Mutating a minibinder against an Actinoplanes DUF4375 protein

The target is a DUF4375 domain-containing protein from Actinoplanes.

Target sequence: MADRDVLRDVWNRACEDEGTGVGDRHLSALLLVDGMVQNGGPNHAADSCEPGQIAAAAAAARYFGMGDLAALIEELPTAASDSGDENAEDRLSAAYHRLMPDGERLDAAFAARYDAAPEDFDPVES

Starting binder, the first baseline: DEKEEAEEFLEILERFMEEYPDNKHARKRAKEYYRQVKEARDNGEDVFFIILRVAYNIKIFYKYER

This is the structural model for those sequences.
Amino acid sequence: MADRDVLRDVWNRACEDEGTGVGDRHLSALLLVDGMVQNGGPNHAADSCEPGQIAAAAAAARYFGMGDLAALIEELPTAASDSGDENAEDRLSAAYHRLMPDGERLDAAFAARYDAAPEDFDPVES
Amino acid sequence: DEKEEAEEFLEILERFMEEYPDNKHARKRAKEYYRQVKEARDNGEDVFFIILRVAYNIKIFYKYER
Repeated sequence: MADRDVLRDVWNRACEDEGTGVGDRHLSALLLVDGMVQNGGPNHAADSCEPGQIAAAAAAARYFGMGDLAALIEELPTAASDSGDENAEDRLSAAYHRLMPDGERLDAAFAARYDAAPEDFDPVES
Repeated sequence: DEKEEAEEFLEILERFMEEYPDNKHARKRAKEYYRQVKEARDNGEDVFFIILRVAYNIKIFYKYER
């Protein structure tokens, strides 16, 4: 089980879009899109993020073992392009929060992946 | 150390809500995170990842919502 100071450093590095390991890159990509959905909803995320950022977040969700979330993230640009349908955003928002009720799922998936494959992340200076 | 960090973030959330009074997304999110951190602290629950998420949402706001 990884040291909490290490997990904090890796997480904070990912928030700054730093780090070069495959795990660092995936964490950064997923945190960005998740943050946008959490702050302003799925339409906000689709409007604020480029299509490449959405695609990267979906790949990251798969890397962390959350394929259902990845599929939902891939739907975000389509929902934004049909922007006149308030029911579509409500359905996406409800679906997203069902898969990520308070972010706890991402926390657990990150910790588990770091424990399983710490070499996927840049070393943390002691 | 975690207790001090939780108290720091409660103060940060209070200042954040006062700093951006007209941004209702930021205020709603900050109030919700304030409640979550305070409840977890008061119940003796682990606040580690809640604090990390709060810090990140504040950074996202400063990058994209200011």

All structures and outcomes here are computed predictions, untested by experiment.

1. Glu65, on the binder's third helix, rests against the target's His44 and hydrogen-bonds to it. What does Glu65Arg do? Result: Predicted affinity is about unchanged, and the baseline stays. Arg65 finds no lasting partner, which suggests that the glutamate's hydrogen bond contributes little.

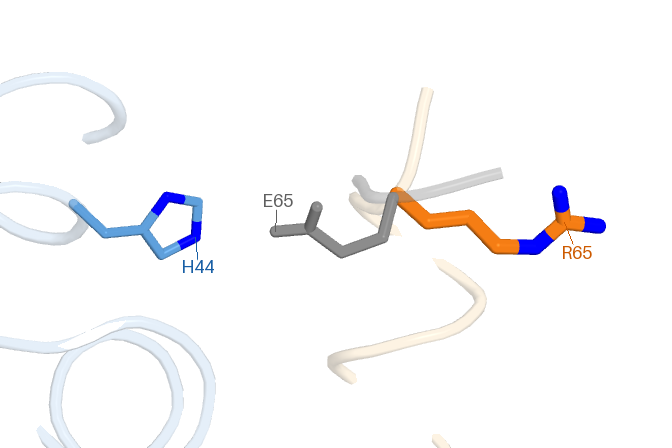
Glu65Arg beside target His44, with the old side chain in gray, the new one in orange and target residues in blue. In every panel, a dashed line is a polar contact in that particular model; the text counts only contacts that most of the models share.

2. Binder Phe49, on helix 3, lies against target Trp11, Asp107 and Phe110. How does Phe49Asn fare? Result: The modelled interaction gets weaker, and the mutation is dropped. The variant cannot be placed reliably on the target. A small polar amide is probably a poor substitute for a ring that covers aromatic surface.

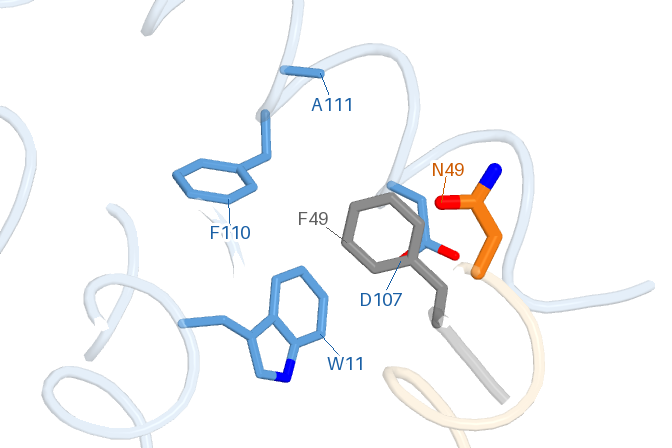
Phe49Asn with target Trp11, Asp107, Phe110 and Ala111.

3. Arg53, on binder helix 3, touches target Trp11 and Gly103, hydrogen-bonds to the Asp102 backbone and forms a salt bridge with Asp107. What follows from Arg53Asn? Result: Predicted binding holds level, so the baseline stands. Asn53 still meets Trp11 and hydrogen-bonds to Asp107, while binder Glu65 loses its bond to target His44. The positive charge appears dispensable.

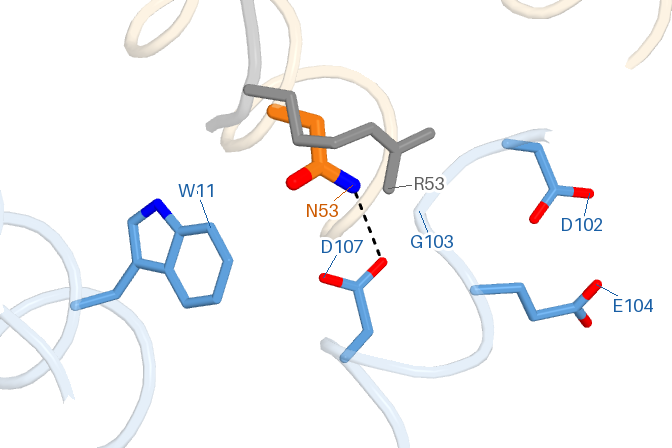
Arg53Asn with target Trp11, Asp102, Gly103 and Asp107.

4. Binder Arg29, on helix 2, leans on target Gln38 and hydrogen-bonds to its backbone. Does Arg29Tyr change anything? Result: The mutation is computed to be neutral and is not kept. Tyr29 lies against target Gln38 and Asn39, perhaps trading the hydrogen bond for packing of similar worth.

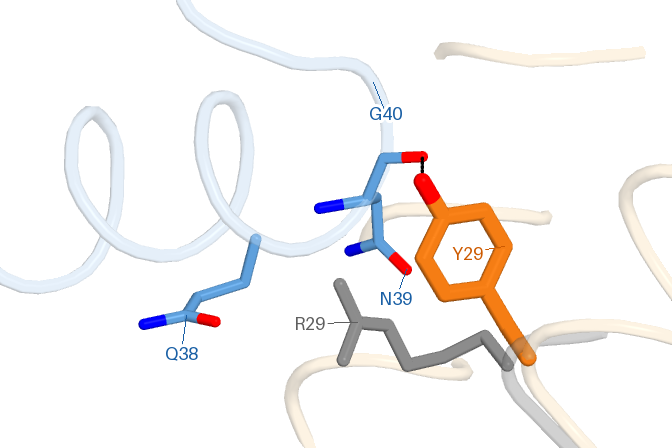
Arg29Tyr with target Gln38, Asn39 and Gly40.

5. On binder helix 3, Arg53 pairs with target Asp107, while Asn57 only grazes target Gly35 and Asn39. What happens with Arg53Tyr and Asn57Phe together? Result: Predicted affinity rises sharply, and this variant becomes the baseline. Tyr53 retains the packing on target Trp11 and Gly103 and hydrogen-bonds to Asp34. Phe57 covers target Gln38 and Asn39, bonding to the latter through its backbone. Binder Ala26, Arg29 and Tyr56 also gain contacts with target Asn39, His97 and Trp11, respectively. The rings probably fill the interface more completely, though neither can be credited alone.

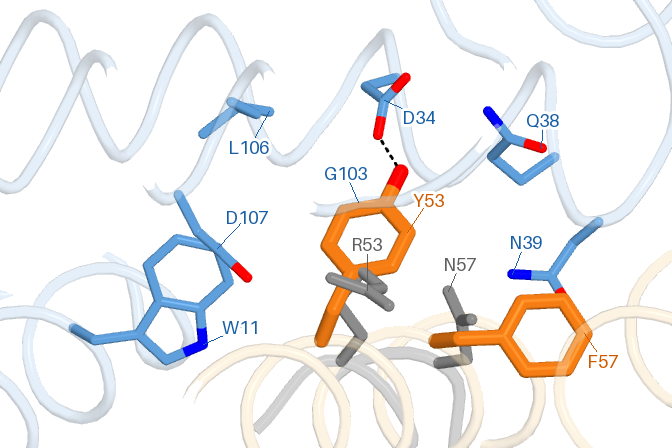
Arg53Tyr and Asn57Phe with target Trp11, Asp34, Gln38, Asn39 and Gly103.

6. Binder Phe48, on helix 3, sits against target Arg4 and Arg8. What does adding a hydroxyl through Phe48Tyr do? Result: It brings a predicted loss, and Phe48 stays. Tyr48 keeps the packing and hydrogen-bonds to both arginine backbones, and binder Lys24 gains a salt bridge to target Asp90. However, binder Phe49 leaves target Ala111, and binder Leu52 and Tyr56 lose interactions with target Trp11. These losses may outweigh the new bonds.

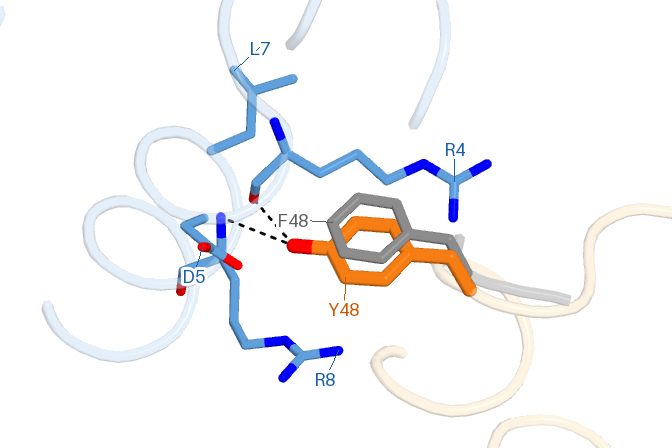
Phe48Tyr with target Arg4, Asp5, Leu7 and Arg8.

7. Ile60, on binder helix 3, covers target Gly35. How does the isomer swap Ile60Leu compare? Result: The modelled interaction is about as strong, and Ile60 remains. Leu60 covers the same glycine, apparently well enough, although binder Tyr56 and Tyr64 slip off target Trp11 and Leu32, respectively.

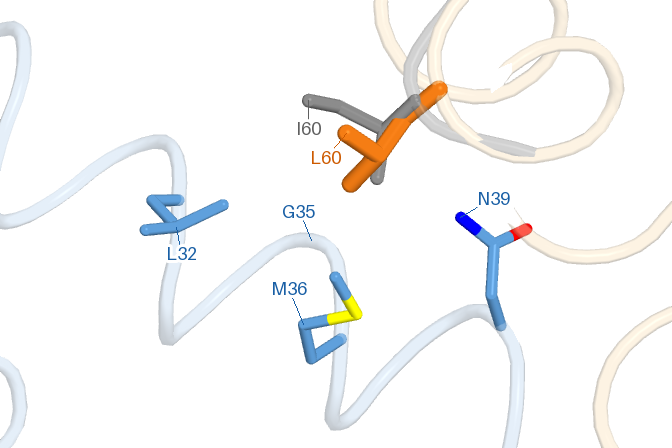
Ile60Leu with target Leu32, Gly35, Met36 and Asn39.

8. Binder Arg29 now hydrogen-bonds to target Gln38 and His97. What comes of trimming it with Arg29Ala? Result: Predicted affinity hardly moves, leaving the baseline in place. Ala29 only brushes Gln38, but binder Tyr33 now bonds to that residue and binder Gln36 reaches target Asp102. These neighbors may compensate.

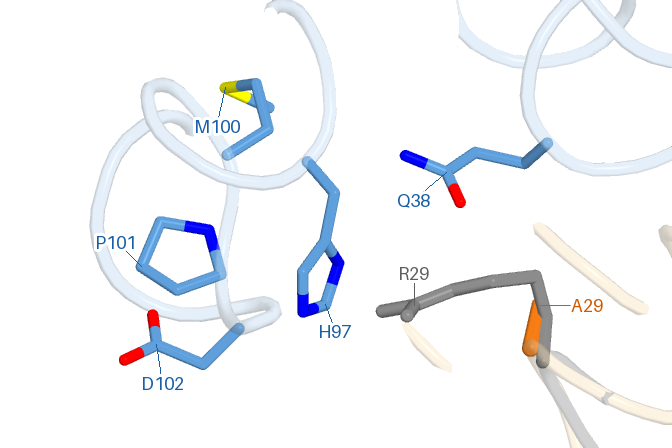
Arg29Ala with target Gln38, His97 and Asp102.

9. How does Phe48Trp fare, enlarging the binder ring that lies on target Arg4 and Arg8? Result: It is predicted to destabilize the complex and is discarded. Trp48 touches both arginines and target Leu7, while binder Phe49 loses target Ala111. The bulkier ring may disturb nearby packing, but the contacts do not settle the cause.

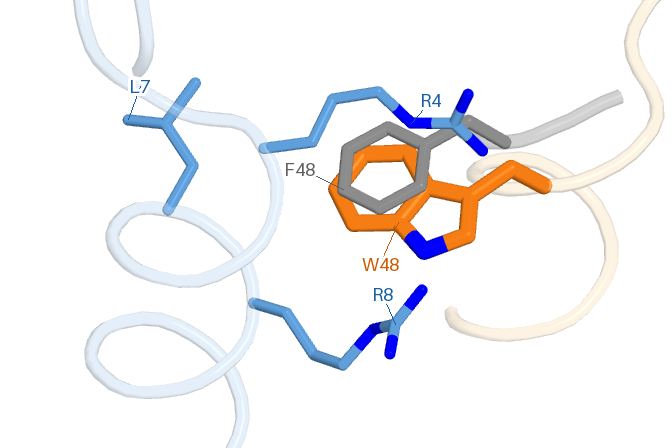
Phe48Trp with target Arg4, Leu7 and Arg8.

10. Asn23, in a binder loop, makes only glancing contact with target Asn39. What is the effect of Asn23Tyr? Result: The mutation is computed to be favorable and joins the baseline. Tyr23 has no persistent target contact, and binder Phe49 loses its contact with target Ala111, so the contacts do not explain the gain.

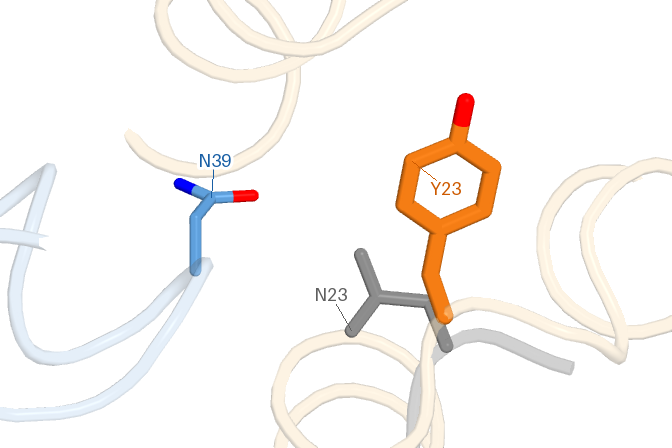
Asn23Tyr with target Asn39.

11. Binder Glu65 now touches target Asn39 as well as its hydrogen-bond partner His44. What does Glu65Phe bring? Result: The modelled interaction gets stronger, and Phe65 is carried forward. Its ring spreads over target Met36, Asn39, Gly40 and His44. Since arginine made no difference here earlier, this patch seems to reward broad nonpolar contact more than charge.

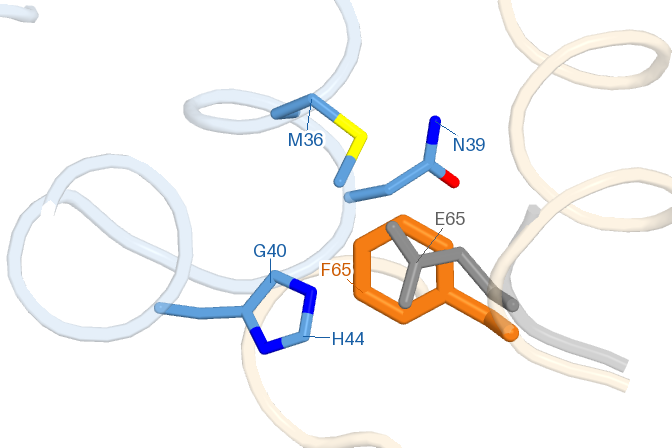
Glu65Phe with target Met36, Asn39, Gly40 and His44.

12. Binder Ile60 still rests on target Gly35. Does shortening it with Ile60Val matter? Result: There is no clear predicted change, and the baseline is retained. Val60 also reaches Gly35. Together with the leucine variant, this suggests that the exact aliphatic shape is unimportant.

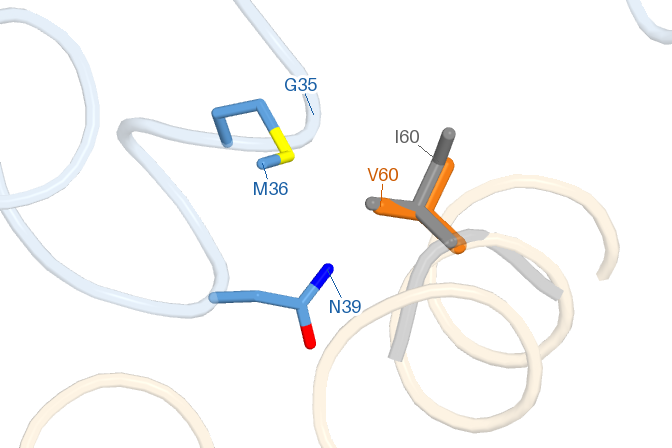
Ile60Val with target Gly35, Met36 and Asn39.

13. On binder helix 3, Phe49 now contacts target Leu7 and Asp107, while Ala55 has no regular target partner. How do Phe49Gly and Ala55Asn fare together? Result: Predicted affinity falls, and neither is kept. Gly49 scarcely reaches Asp107, and Asn55 remains unengaged. Binder Tyr53 gains packing on target Asp34 and Asp102, but binder Tyr56 loses its bond to the target's Leu31 backbone. Losing the ring is a plausible cause, as with Phe49Asn, although both new residues also favor helices less.

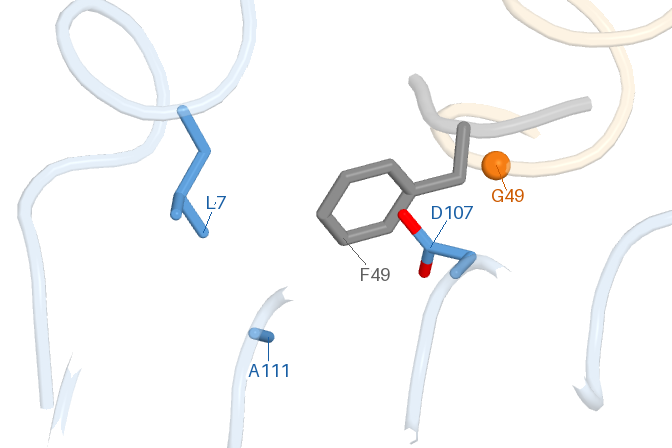
Phe49Gly with target Leu7, Asp107 and Ala111.

14. Tyr64, near the end of binder helix 3, lies across target Leu32 and Met36. What does Tyr64His do? Result: Computed binding is much the same, and Tyr64 stays. The smaller ring touches only Met36, so the Leu32 contact seems to add little.

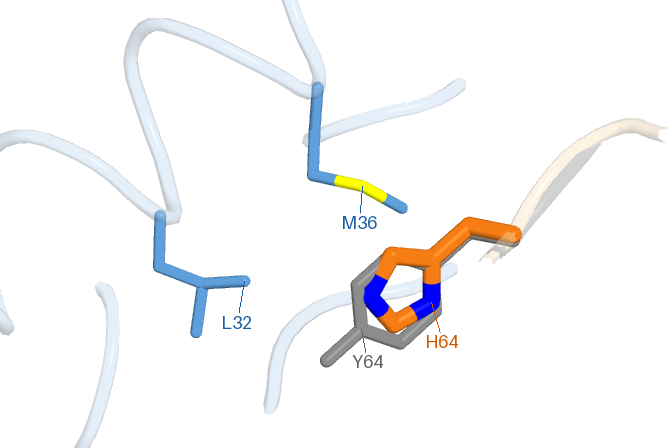
Tyr64His with target Leu32 and Met36.

15. Glu5, on binder helix 1, pairs with target Arg8 in the starting design but has no stable contact in the baseline. What follows from Glu5Ile? Result: Predicted affinity is essentially unaffected, and the mutation is left behind. Ile5 does not engage the target either, which probably explains the indifference.

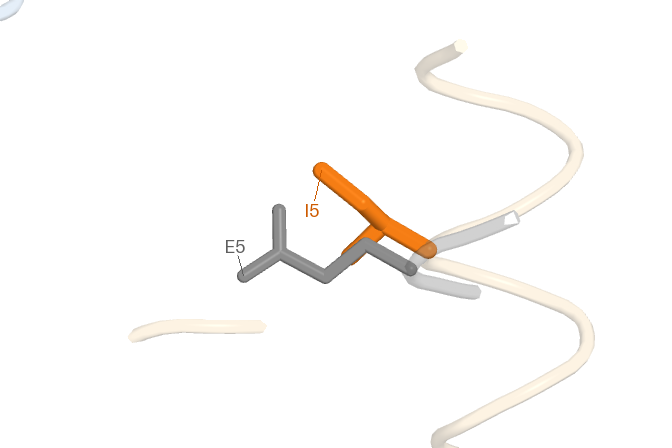
Glu5Ile, with no target residue near enough to draw.

16. On binder helix 3, Tyr53 touches target Trp11 and Gly103 and bonds to Asp34, while Lys59 forms a salt bridge with target Glu16. What do Tyr53Arg and Lys59Val do together? Result: The pair is computed to be unfavorable and is dropped. Arg53 recovers its bridge to target Asp107, and binder Arg29 and Gln36 gain polar contacts with target Asp102. However, the Asp34 bond and Glu16 bridge disappear, and binder Glu32 approaches the like-charged Asp102. This variant alone cannot show which mutation is responsible.

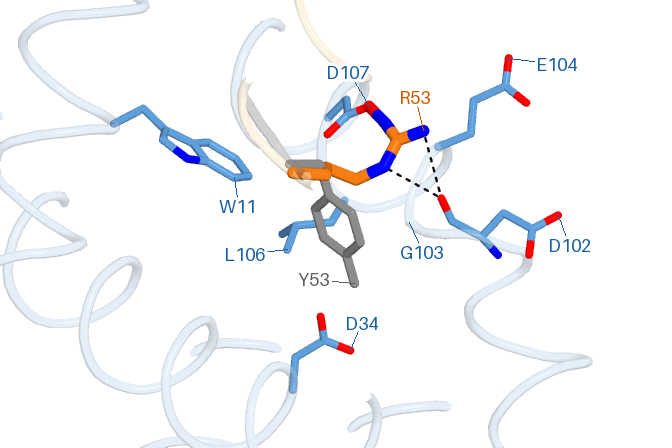
Tyr53Arg with target Trp11, Asp34, Asp102, Gly103 and Asp107.

17. What does Lys59Val do by itself, replacing the binder lysine that pairs with target Glu16? Result: The modelled interaction weakens, so Lys59 remains. Val59 makes no lasting target contact, pointing to the missing salt bridge as the likely cause. This mutation could account for the previous loss, leaving the effect of Tyr53Arg unresolved.

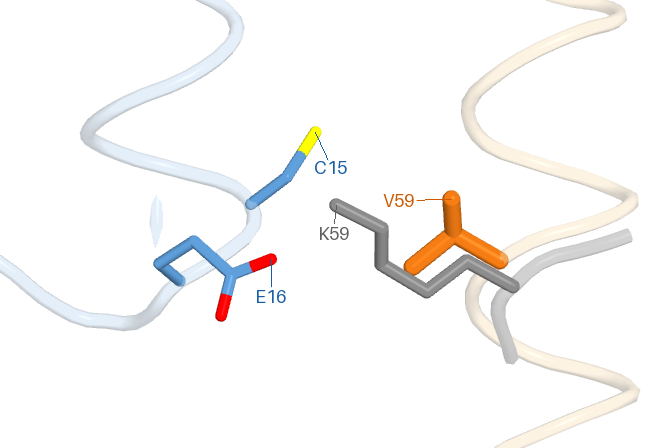
Lys59Val with target Cys15 and Glu16.

18. Asp46, in the binder loop before helix 3, forms a salt bridge with target Arg4. How does Asp46Trp fare? Result: Predicted affinity falls steeply, and Asp46 is retained. Trp46 finds no steady partner, the binder shifts on the target, and binder Phe61 loses contact with target Asn39. The bridge may help position the binder, though the added bulk could also be to blame.

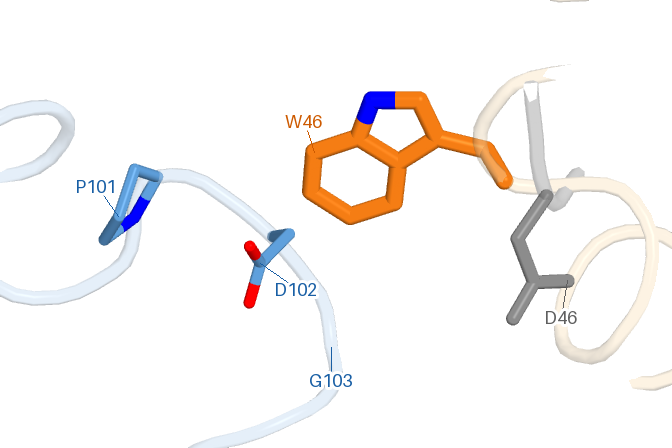
Asp46Trp with target Pro101, Asp102 and Gly103, the old binder superimposed on the new pose.

19. Binder Phe48 still lies on target Arg4 and Arg8. What does Phe48Tyr do in a baseline that includes Tyr23 and Phe65? Result: This time predicted binding is about level, and the baseline stands. Tyr48 touches both arginines and bonds to the Arg4 backbone, and binder Tyr53 gains contact with target Asp102. Binder Leu52 and Tyr56 lose hydrogen bonds to target Trp11 and Leu31, respectively. The hydroxyl again seems to trade one set of contacts for another, with a balance that depends on the surrounding sequence.

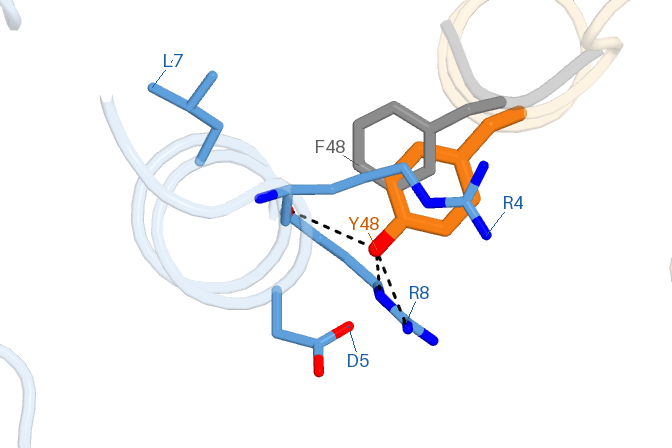
Phe48Tyr with target Arg4, Asp5, Leu7 and Arg8.

The best design carries Asn23Tyr, Arg53Tyr, Asn57Phe and Glu65Phe. It shows a large predicted gain over the start, and its interface is modelled with confidence.

Final sequence: DEKEEAEEFLEILERFMEEYPDYKHARKRAKEYYRQVKEARDNGEDVFFIILYVAYFIKIFYKYFR

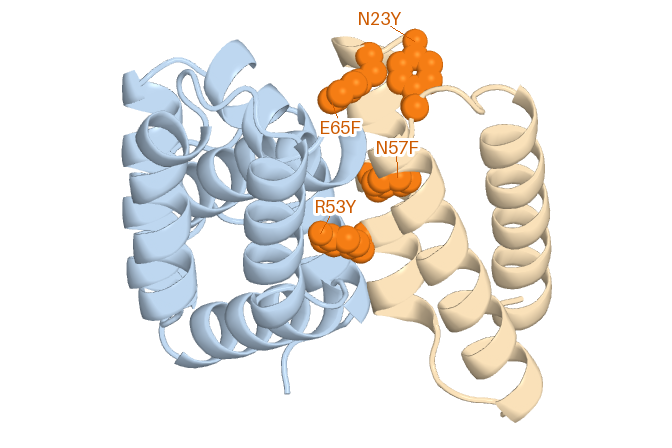
The final complex, with the target in pale blue, the binder in pale orange and side chains that differ from the start as orange spheres.

The predictions favor a binder that lays an aromatic face of helix 3 across this target. Binder Tyr53, at target Trp11 and Asp34, and Phe57, at target Gln38 and Asn39, give the largest predicted gain as a pair. Binder Phe65 extends that face toward target Met36 and His44. Binder Leu52 and Tyr56 also sit in the interface, though neither is tested by mutation, and the loop residue Tyr23 is favored for reasons the contacts leave open.

Near the start of helix 3, the predictions favor phenylalanine at binder positions 48 and 49. Tryptophan at 48 is unfavorable and tyrosine at best neutral, while both variants lacking the ring at 49 lose predicted affinity. The models also favor an acidic residue at 46 facing target Arg4 and a basic one at 59 facing target Glu16, so hydrophobic replacements there are best avoided. Binder positions 5, 29, 60 and 64 tolerate the substitutions tried, with only aliphatic side chains tested at 60.